# Antibody variants against ribosomal protein uL18

The target is large ribosomal subunit protein uL18 from Corynebacterium kroppenstedtii.

Target sequence: MSNDNKRLPIGKDIATRRRVARKARHFRIRKNLRGTAEIPRLVVHRTSRHMHVQVIDDTIGHTLAAASSIEPEVRAMEGDKKARGAKVGELIAERAKAKGIETVKFDRGGYKYHGRVAALADAAREGGLKF

Starting antibody Fv, with VH and VL each numbered sequentially: VH: EVQLVQSGAEVKKPGASVKVSCKASGYTFTSHLMHWVRQAPGQGLEWIGYILPKNGGTTYRRKFQGRVTMTADTSTSTVYMELSSLRSEDTAVYYCARFSLSYYGFAYWGQGTLVTVSS VL: DVQVTQSPSSLSASVGDRVTITCRSSQSLYFKFGMNLLSWYLHKPGKAPQLLIYEASSRASGVPDRFSGSGSGTDFTLTISSLQPEDFATYYCQQLLEIPYTFGQGTKVEIK

Predicted structure:
């Protein structure tokens, strides 16, 4: 009877152990990147065609500013995916500054820091965000 | 500072055309859409369409399709809106306006151009 | 096309009054990330429209604290907490979710 309970998802199944370990690592990473009202978290979301960012106060679960390449005005602008990433970075810097936010914790959303993500981050820094 | 300066008032007869200009300064002209909005006497605001000066690409509200033409001259940072086959209902103040992506709304407006269509 | 309808069409109020104007959209104006793409404008005769509120609830730069916006989805409200003499104007909401960008019919605020 006790053996059946101990076989359920904990510790004996390699796939379950890996899943639990990944969850624990993700929790620790997010704990270190938690945003506050003074230094919110800038998080990147990337799809195959588009980029999105949020500036988040994690203490209250509130998005303070956001930008996206699917915004109608951004979609009307021409450019490749990297140029759209840079535009989103420029926008979030402007929008964050309009809300009095100067410093953020950059969360690359699990993506590598190159290509479109780097273009976004570089444009946000050129727009005056510190991270 | 963003500034949009429009051409002066116009009086036209029915069936004529009018071309209103909007000269922009204080920003990168080619990288922002320029919109046009009008207000007829006693009426609300009505969006007409936009142009992207970078490539001349336009989008017009359906009721104006076929009568409105927008163009841009990047050498003078000026957009133009031409409205043809004028009717008395086209009497209005015409505004150019620039969308502000920072505010996600029309933050910058020209001073307006009164177009009067009368026999 | 997305339609937006304002209420009331006009109102009269005294200096110091709380004024509320509503805007109802024919469809949700929610975009993403908590963004509702509705703006409010102030318009006086002979002047260009002035952006007051963007994204339903954010004040544009230089707009006094007495102006506030609220709402989400299809129902939105502009509130003037203490009406001032310079607030005599016509107010418009505008949806910015999709073209054609449509305005409400306007609300004329008259000071008694």
């Amino acid at each position: 009877m006790s053996n059946d309970n101990k076989r359920l998802p904990i510790g004996k199944d390699i796939a379950t152990r890996r899943r639990v370990a990944r969850k624990a690592r993700h929790f620790r990473i997010r704990k270190n990147l938690r945003g506050t009202a003074e230094i919110p978290r800038l998080v990147v979301h990337r799809t195959s065609r588009h980029m999105h960012v949020q500036v988040i106060d994690d203490t209250i679960g509130h998005t303070l500013a956001a930008a996206s390449s699917i915004e109608p005005e951004v979609r009307a602008m021409e450019g490749d995916k990297k140029a759209r990433g840079a535009k989103v970075g420029e926008l979030i810097a402007e929008r964050a500054k309009a809300k009095g936010i100067e410093t953020v914790k950059f969360d690359r959303g699990g993506y590598k820091y190159h290509g479109r993500v780097a273009a976004l981050a570089d444009a946000a820094r050129e727009g005056g965000l510190k991270f | 500072e963003v500034q949009l300066v429009q051409s002066g008032a116009e009086v036209k007869k029915p069936g004529a055309s009018v071309k209103v200009s909007c000269k922009a300064s204080g920003y990168t002209f080619t990288s922002h859409l320029m919109h046009w909005v009008r207000q007829a006497p006693g009426q609300g605001l009505e969006w007409i369409g936009y142009i992207l000066p970078k490539n001349g690409g336009t989008t017009y509200r359906r009721k104006f399709q076929g009568r409105v033409t927008m163009t841009a001259d990047t050498s003078t940072s000026t957009v133009y809106m031409e409205l043809s086959s004028l009717r008395s209902e086209d009497t209005a103040v015409y505004y150019c306006a620039r969308f502000s992506l920072s505010y996600y709304g029309f933050a910058y407006w020209g001073q307006g151009t009164l177009v009067t269509v009368s026999s | 096309d997305v339609q937006v309808t304002q209420s009331p069409s006009s109102l009269s109020a005294s200096v110091g009054d709380r004024v509320t104007i509503t805007c109802r959209s024919s469809q949700s104006l929610y975009f993403k990330f908590g963004m509702n793409l509705l703006s409010w404008y102030l318009h006086k005769p002979g002047k260009a429209p002035q952006l007051l509120i963007y994204e339903a609830s954010s004040r544009a730069s230089g707009v006094p604290d007495r102006f506030s916006g609220s709402g989400s989805g299809t129902d939105f409200t502009l509130t003037i907490s203490s009406l001032q003499p310079e607030d005599f104007a016509t107010y418009y909401c505008q949806q910015l979710l999709e073209i054609p960008y449509t305005f409400g019919q306007g609300t004329k605020v008259e000071i008694k």

All structures and outcomes come from computing and comparing predicted interfaces, not from measurement.

## 1. VH F99G

What impact does VH F99G have on predicted binding strength?

Prediction: It decreases sharply. Phe99 in CDR-H3 rests against the target's helical Glu73, whereas the glycine variant cannot be placed reliably on the target. Losing the side chain may leave a cavity or loosen the loop. The starting design remains the parent.

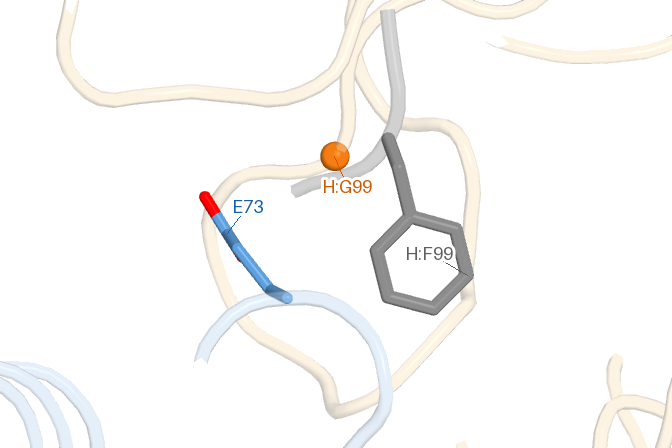
VH F99G beside target Glu73, with the old side chain gray, the new one orange and target residues blue. In every panel, a dashed line is a polar contact in that particular model; the text follows the consensus of the predictions, so the two can differ.

## 2. VH S102A

Gain, loss or no change from VH S102A?

Prediction: Gain, and this variant becomes the parent. In CDR-H3, serine's hydrogen bond to target Glu94 gives way to alanine packing against the same residue. VH Leu101 reaches target Met77, and target Glu73 gains VL Tyr101 while losing VH Leu33. The hydroxyl may not repay the cost of shedding water.

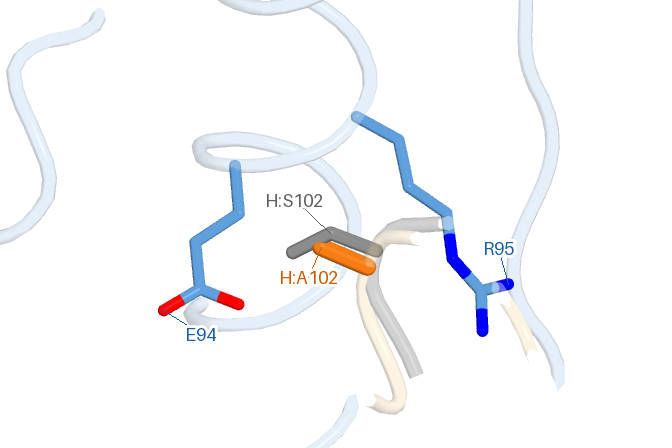
VH S102A with target Glu94 and Arg95.

## 3. VH Y104F

What happens to binding in the VH Y104F variant?

Prediction: It likely stays put, so the parent stands. Tyr104 in CDR-H3 touches target Glu71 and Glu73 and hydrogen-bonds to the Glu73 backbone. Phenylalanine, lacking the hydroxyl, keeps Glu71 and trades Glu73 for target Arg95, which may compensate.

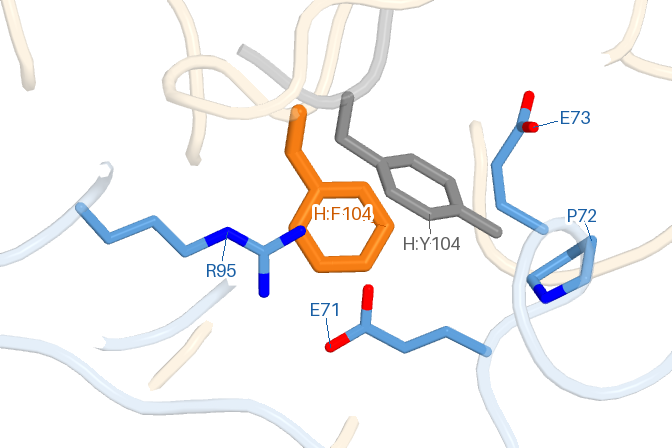
VH Y104F with target Glu71, Pro72, Glu73 and Arg95.

## 4. VH L101M

Where does the VH L101M variant land relative to the parent?

Prediction: On par, and leucine stays. This CDR-H3 side chain shifts from target Glu73 and Met77 to Lys87 and Glu94. Both versions touch target Leu91 and hydrogen-bond through their backbone to Arg95, suggesting that either hydrophobic residue fits against these helices.

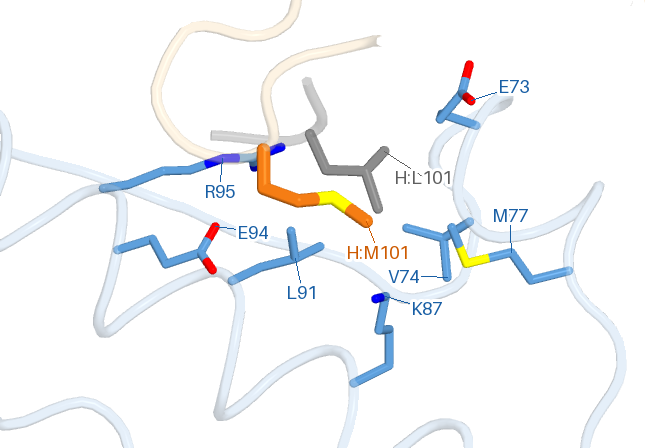
VH L101M among target Glu73, Met77, Lys87, Leu91, Glu94 and Arg95.

## 5. VH F99S

How would VH F99S change the binder's engagement with the target?

Prediction: It greatly weakens modelled engagement and is dropped. Where phenylalanine lies against target Glu73, serine yields no dependable structure of the complex. Together with glycine, this suggests that the position needs nonpolar bulk.

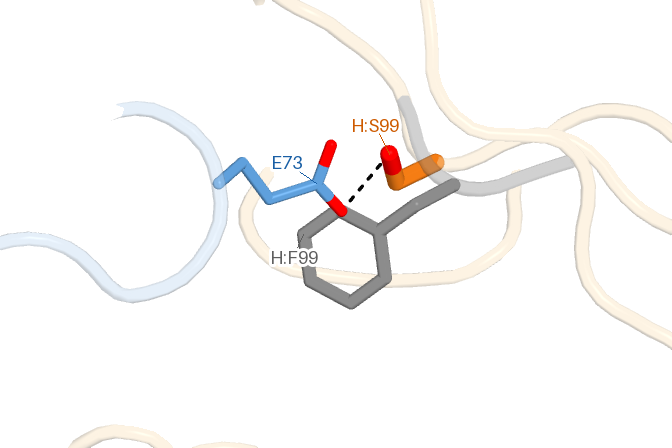
VH F99S beside target Glu73.

## 6. VL F31Y

What impact does VL F31Y have on predicted binding strength?

Prediction: It is about the same, and the parent is kept. Phe31 in CDR-L1 lies across target Ser68, Ile70, Glu71 and Pro72. Tyrosine touches only Glu71, hydrogen-bonding to its backbone, while VL Glu55 gains a salt bridge to target Lys99. The polar gains may offset the lost packing.

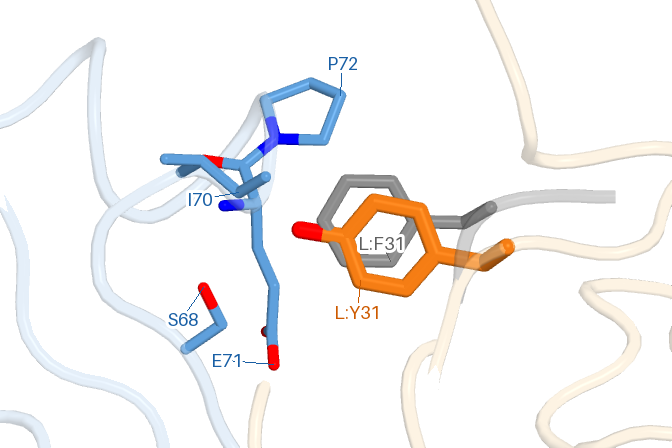
VL F31Y with target Ser68, Ile70, Glu71 and Pro72.

## 7. VL F31L

Gain, loss or no change from VL F31L?

Prediction: Gain, and the mutation is carried forward. Leucine keeps target Ile70 and Glu71 but gives up Ser68 and Pro72. Nearby, VL Lys32, Phe33 and Met35 pick up target His52, His45 and Ala66, respectively. A smaller hydrophobic residue may let CDR-L1 settle against the target's strands.

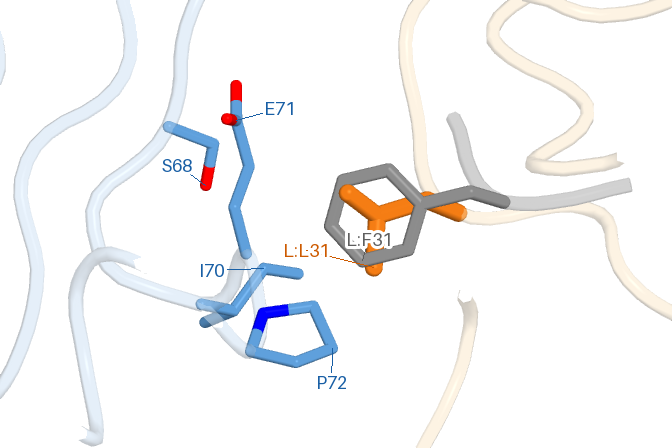
VL F31L with target Ser68, Ile70, Glu71 and Pro72.

## 8. VH Y50M

What happens to binding in the VH Y50M variant?

Prediction: It likely holds steady, and tyrosine is retained. Either residue at this CDR-H2 position leans on target Ala76, whose methyl group apparently needs no aromatic partner.

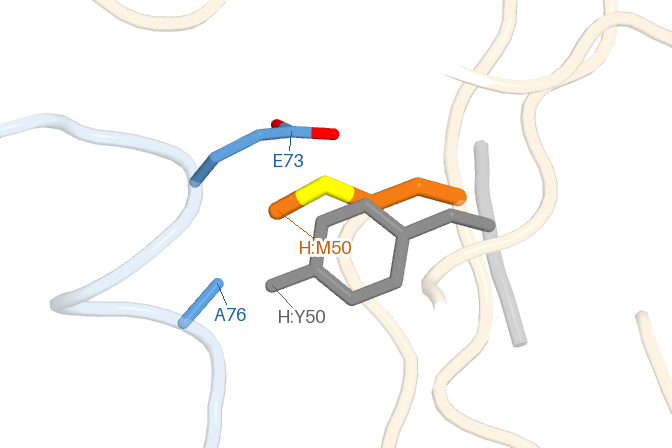
VH Y50M with target Glu73 and Ala76.

## 9. VL M35R

Where does the VL M35R variant land relative to the parent?

Prediction: On par, so methionine stays. Met35 in CDR-L1 touches target Ala66 and Glu71. Arginine keeps Ala66 and forms a salt bridge with Glu71, but brings its positive charge near target Arg95. Attraction and repulsion may cancel.

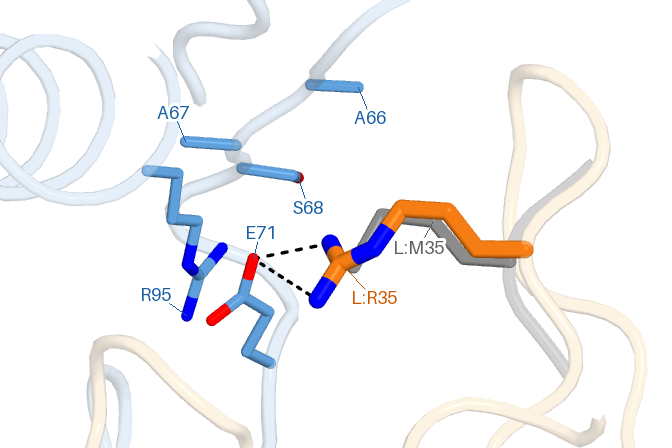
VL M35R with target Ala66, Glu71 and Arg95.

## 10. VH F99L

How would VH F99L change the binder's engagement with the target?

Prediction: It strengthens modelled engagement, giving a new parent. Leucine meets target Glu73 as phenylalanine does, and VH Leu33 gains contact with target Ala76. Unlike glycine and serine, leucine preserves nonpolar bulk, and it may fit more easily than a rigid ring.

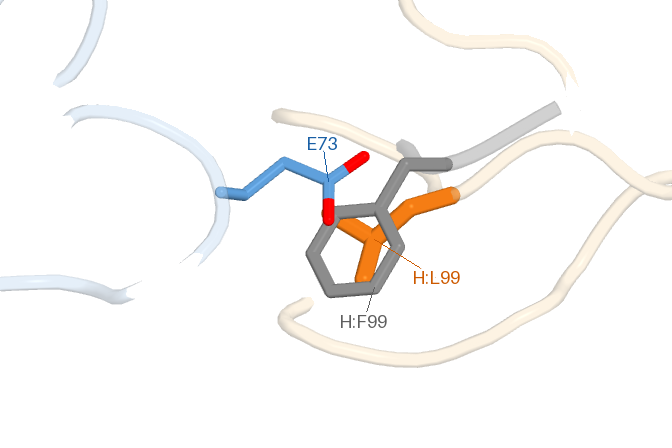
VH F99L beside target Glu73.

## 11. VH Y104S + VL Y54N

What impact does VH Y104S + VL Y54N have on predicted binding strength?

Prediction: It decreases, and neither mutation is kept. VH Ser104 hydrogen-bonds to target Arg95 but loses tyrosine's contacts with Glu71 and Glu73, and VL Tyr101 loses its hydrogen bond to Glu73. In the framework, VL Tyr54 grazes target Lys99, while asparagine makes no lasting contact. Lost packing at VH 104 is a plausible cause, but the two effects cannot be separated.

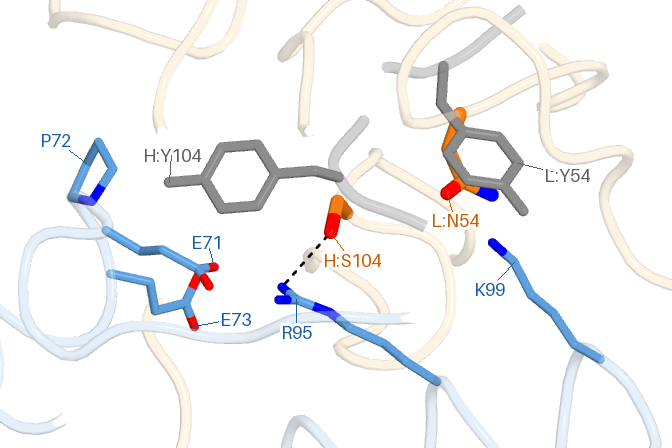
VH Y104S + VL Y54N with target Glu71, Glu73, Arg95 and Lys99.

## 12. VH L52N

Gain, loss or no change from VH L52N?

Prediction: No change, and the parent stands. At this CDR-H2 position, leucine and asparagine both only brush target Ala76 and Met77, which may explain why polarity matters little. A new hydrogen bond from the VH Ser31 backbone to target Lys87 brings no evident benefit.

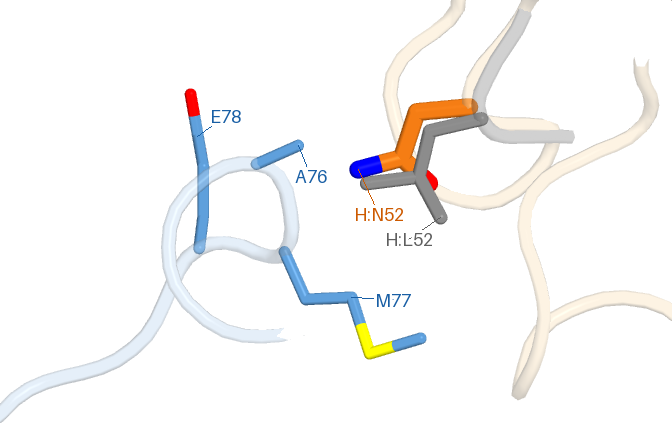
VH L52N with target Ala76, Met77 and Glu78.

## 13. VL M35W

What happens to binding in the VL M35W variant?

Prediction: It likely goes down, so methionine remains. Tryptophan keeps the contact with target Ala66 and also touches Ala67 and Glu71, so the contacts do not explain the decline. Since flexible arginine is tolerated, the broad, rigid ring may fit poorly.

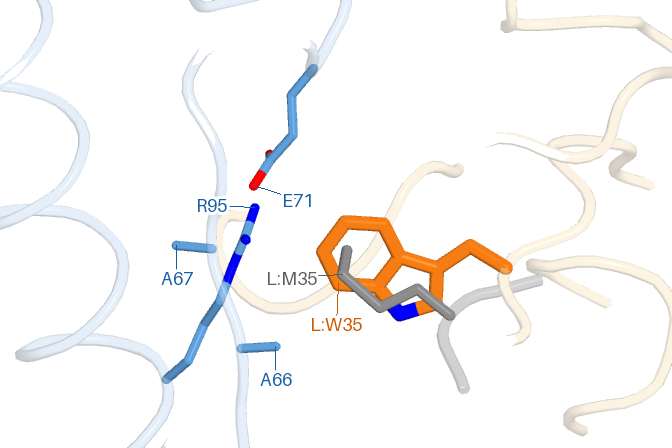
VL M35W with target Ala66, Ala67, Glu71 and Arg95.

## 14. VL Y101F

Where does the VL Y101F variant land relative to the parent?

Prediction: On par, and it is not adopted. The CDR-L3 ring still rests on target Pro72, but the hydrogen bond to Glu73 goes with the hydroxyl. That bond seems to contribute little overall.

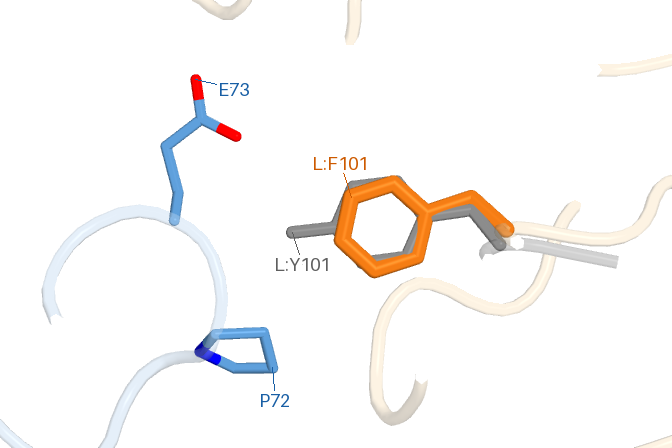
VL Y101F with target Pro72 and Glu73.

## 15. VH A107Y + VL K32G

How would VH A107Y + VL K32G change the binder's engagement with the target?

Prediction: It strengthens modelled engagement, and both mutations join the parent. VH 107 in CDR-H3 has no persistent target contact before or after, and VL Gly32 gives up lysine's contact with target His52. Elsewhere, VL Ser58 gains a hydrogen bond to target Lys99 and VL Phe33 leaves target Ala66. The benefit may come indirectly through loop shape, and neither mutation can be credited alone.

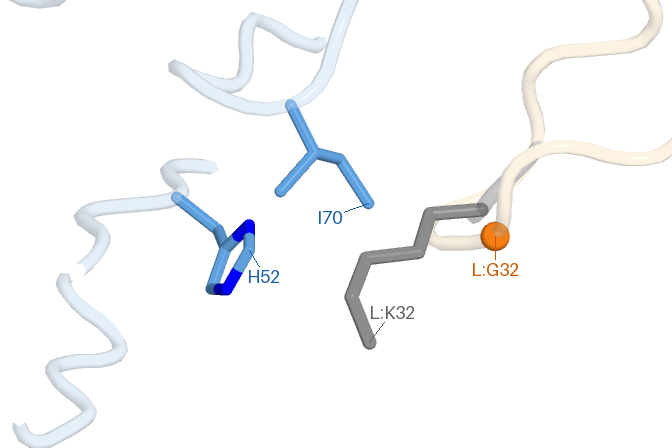
VL K32G with target His52 and Ile70.

## 16. VH L52N

What impact does VH L52N have on the predicted binding strength of this newer parent?

Prediction: It is essentially unaffected, and leucine stays. Leu52 now sits against target Met77, whereas asparagine only skims Ala76. VH Leu33 picks up Met77, perhaps making up the difference.

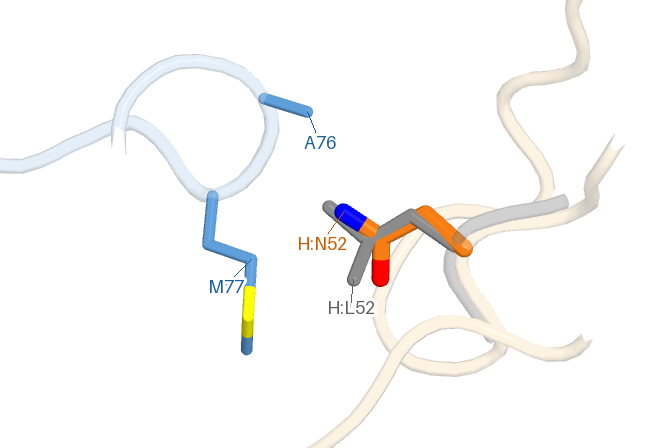
VH L52N with target Ala76 and Met77.

## What does this target want from a binder?

The best design is variant 15, which carries VH F99L + S102A + A107Y and VL F31L + K32G and is predicted to be far better than the start.

Its sequence: VH: EVQLVQSGAEVKKPGASVKVSCKASGYTFTSHLMHWVRQAPGQGLEWIGYILPKNGGTTYRRKFQGRVTMTADTSTSTVYMELSSLRSEDTAVYYCARLSLAYYGFYYWGQGTLVTVSS VL: DVQVTQSPSSLSASVGDRVTITCRSSQSLYLGFGMNLLSWYLHKPGKAPQLLIYEASSRASGVPDRFSGSGSGTDFTLTISSLQPEDFATYYCQQLLEIPYTFGQGTKVEIK

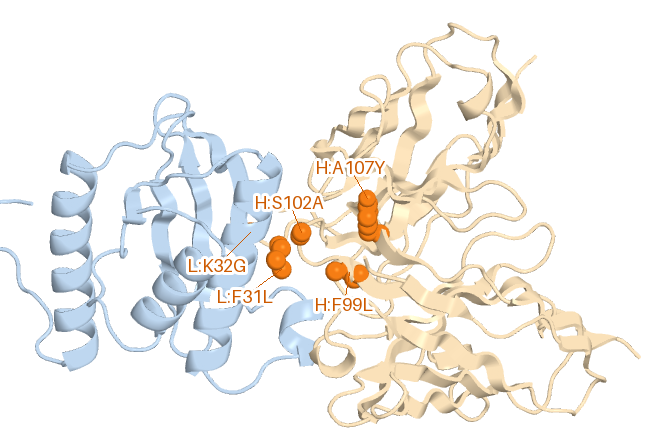
The final complex, with the target pale blue, the binder pale orange and side chains that differ from the start as orange spheres.

The modelled interface centers on target Glu73, surrounded by VH Leu33, Leu99, Leu101 and Tyr104 and hydrogen-bonded by VH His35 and VL Tyr101. VH Leu101 also reaches target Met77, Leu91 and Arg95. VL Leu31 and Met35 meet the target loop at Glu71, while VL Phe33 covers target His45, His52 and Gln54.

The predictions favor leucine over phenylalanine at VH 99 and VL 31, alanine over serine at VH 102, and VH Tyr107 paired with VL Gly32. They accept leucine or methionine at VH 101, tyrosine or phenylalanine at VH 104 and VL 101, and flexible methionine or arginine at VL 35. They disfavor glycine or serine at VH 99 most strongly, and also tryptophan at VL 35 and the VH Y104S + VL Y54N pair. Overall, they reward well-sized nonpolar side chains more consistently than added hydrogen bonds or salt bridges.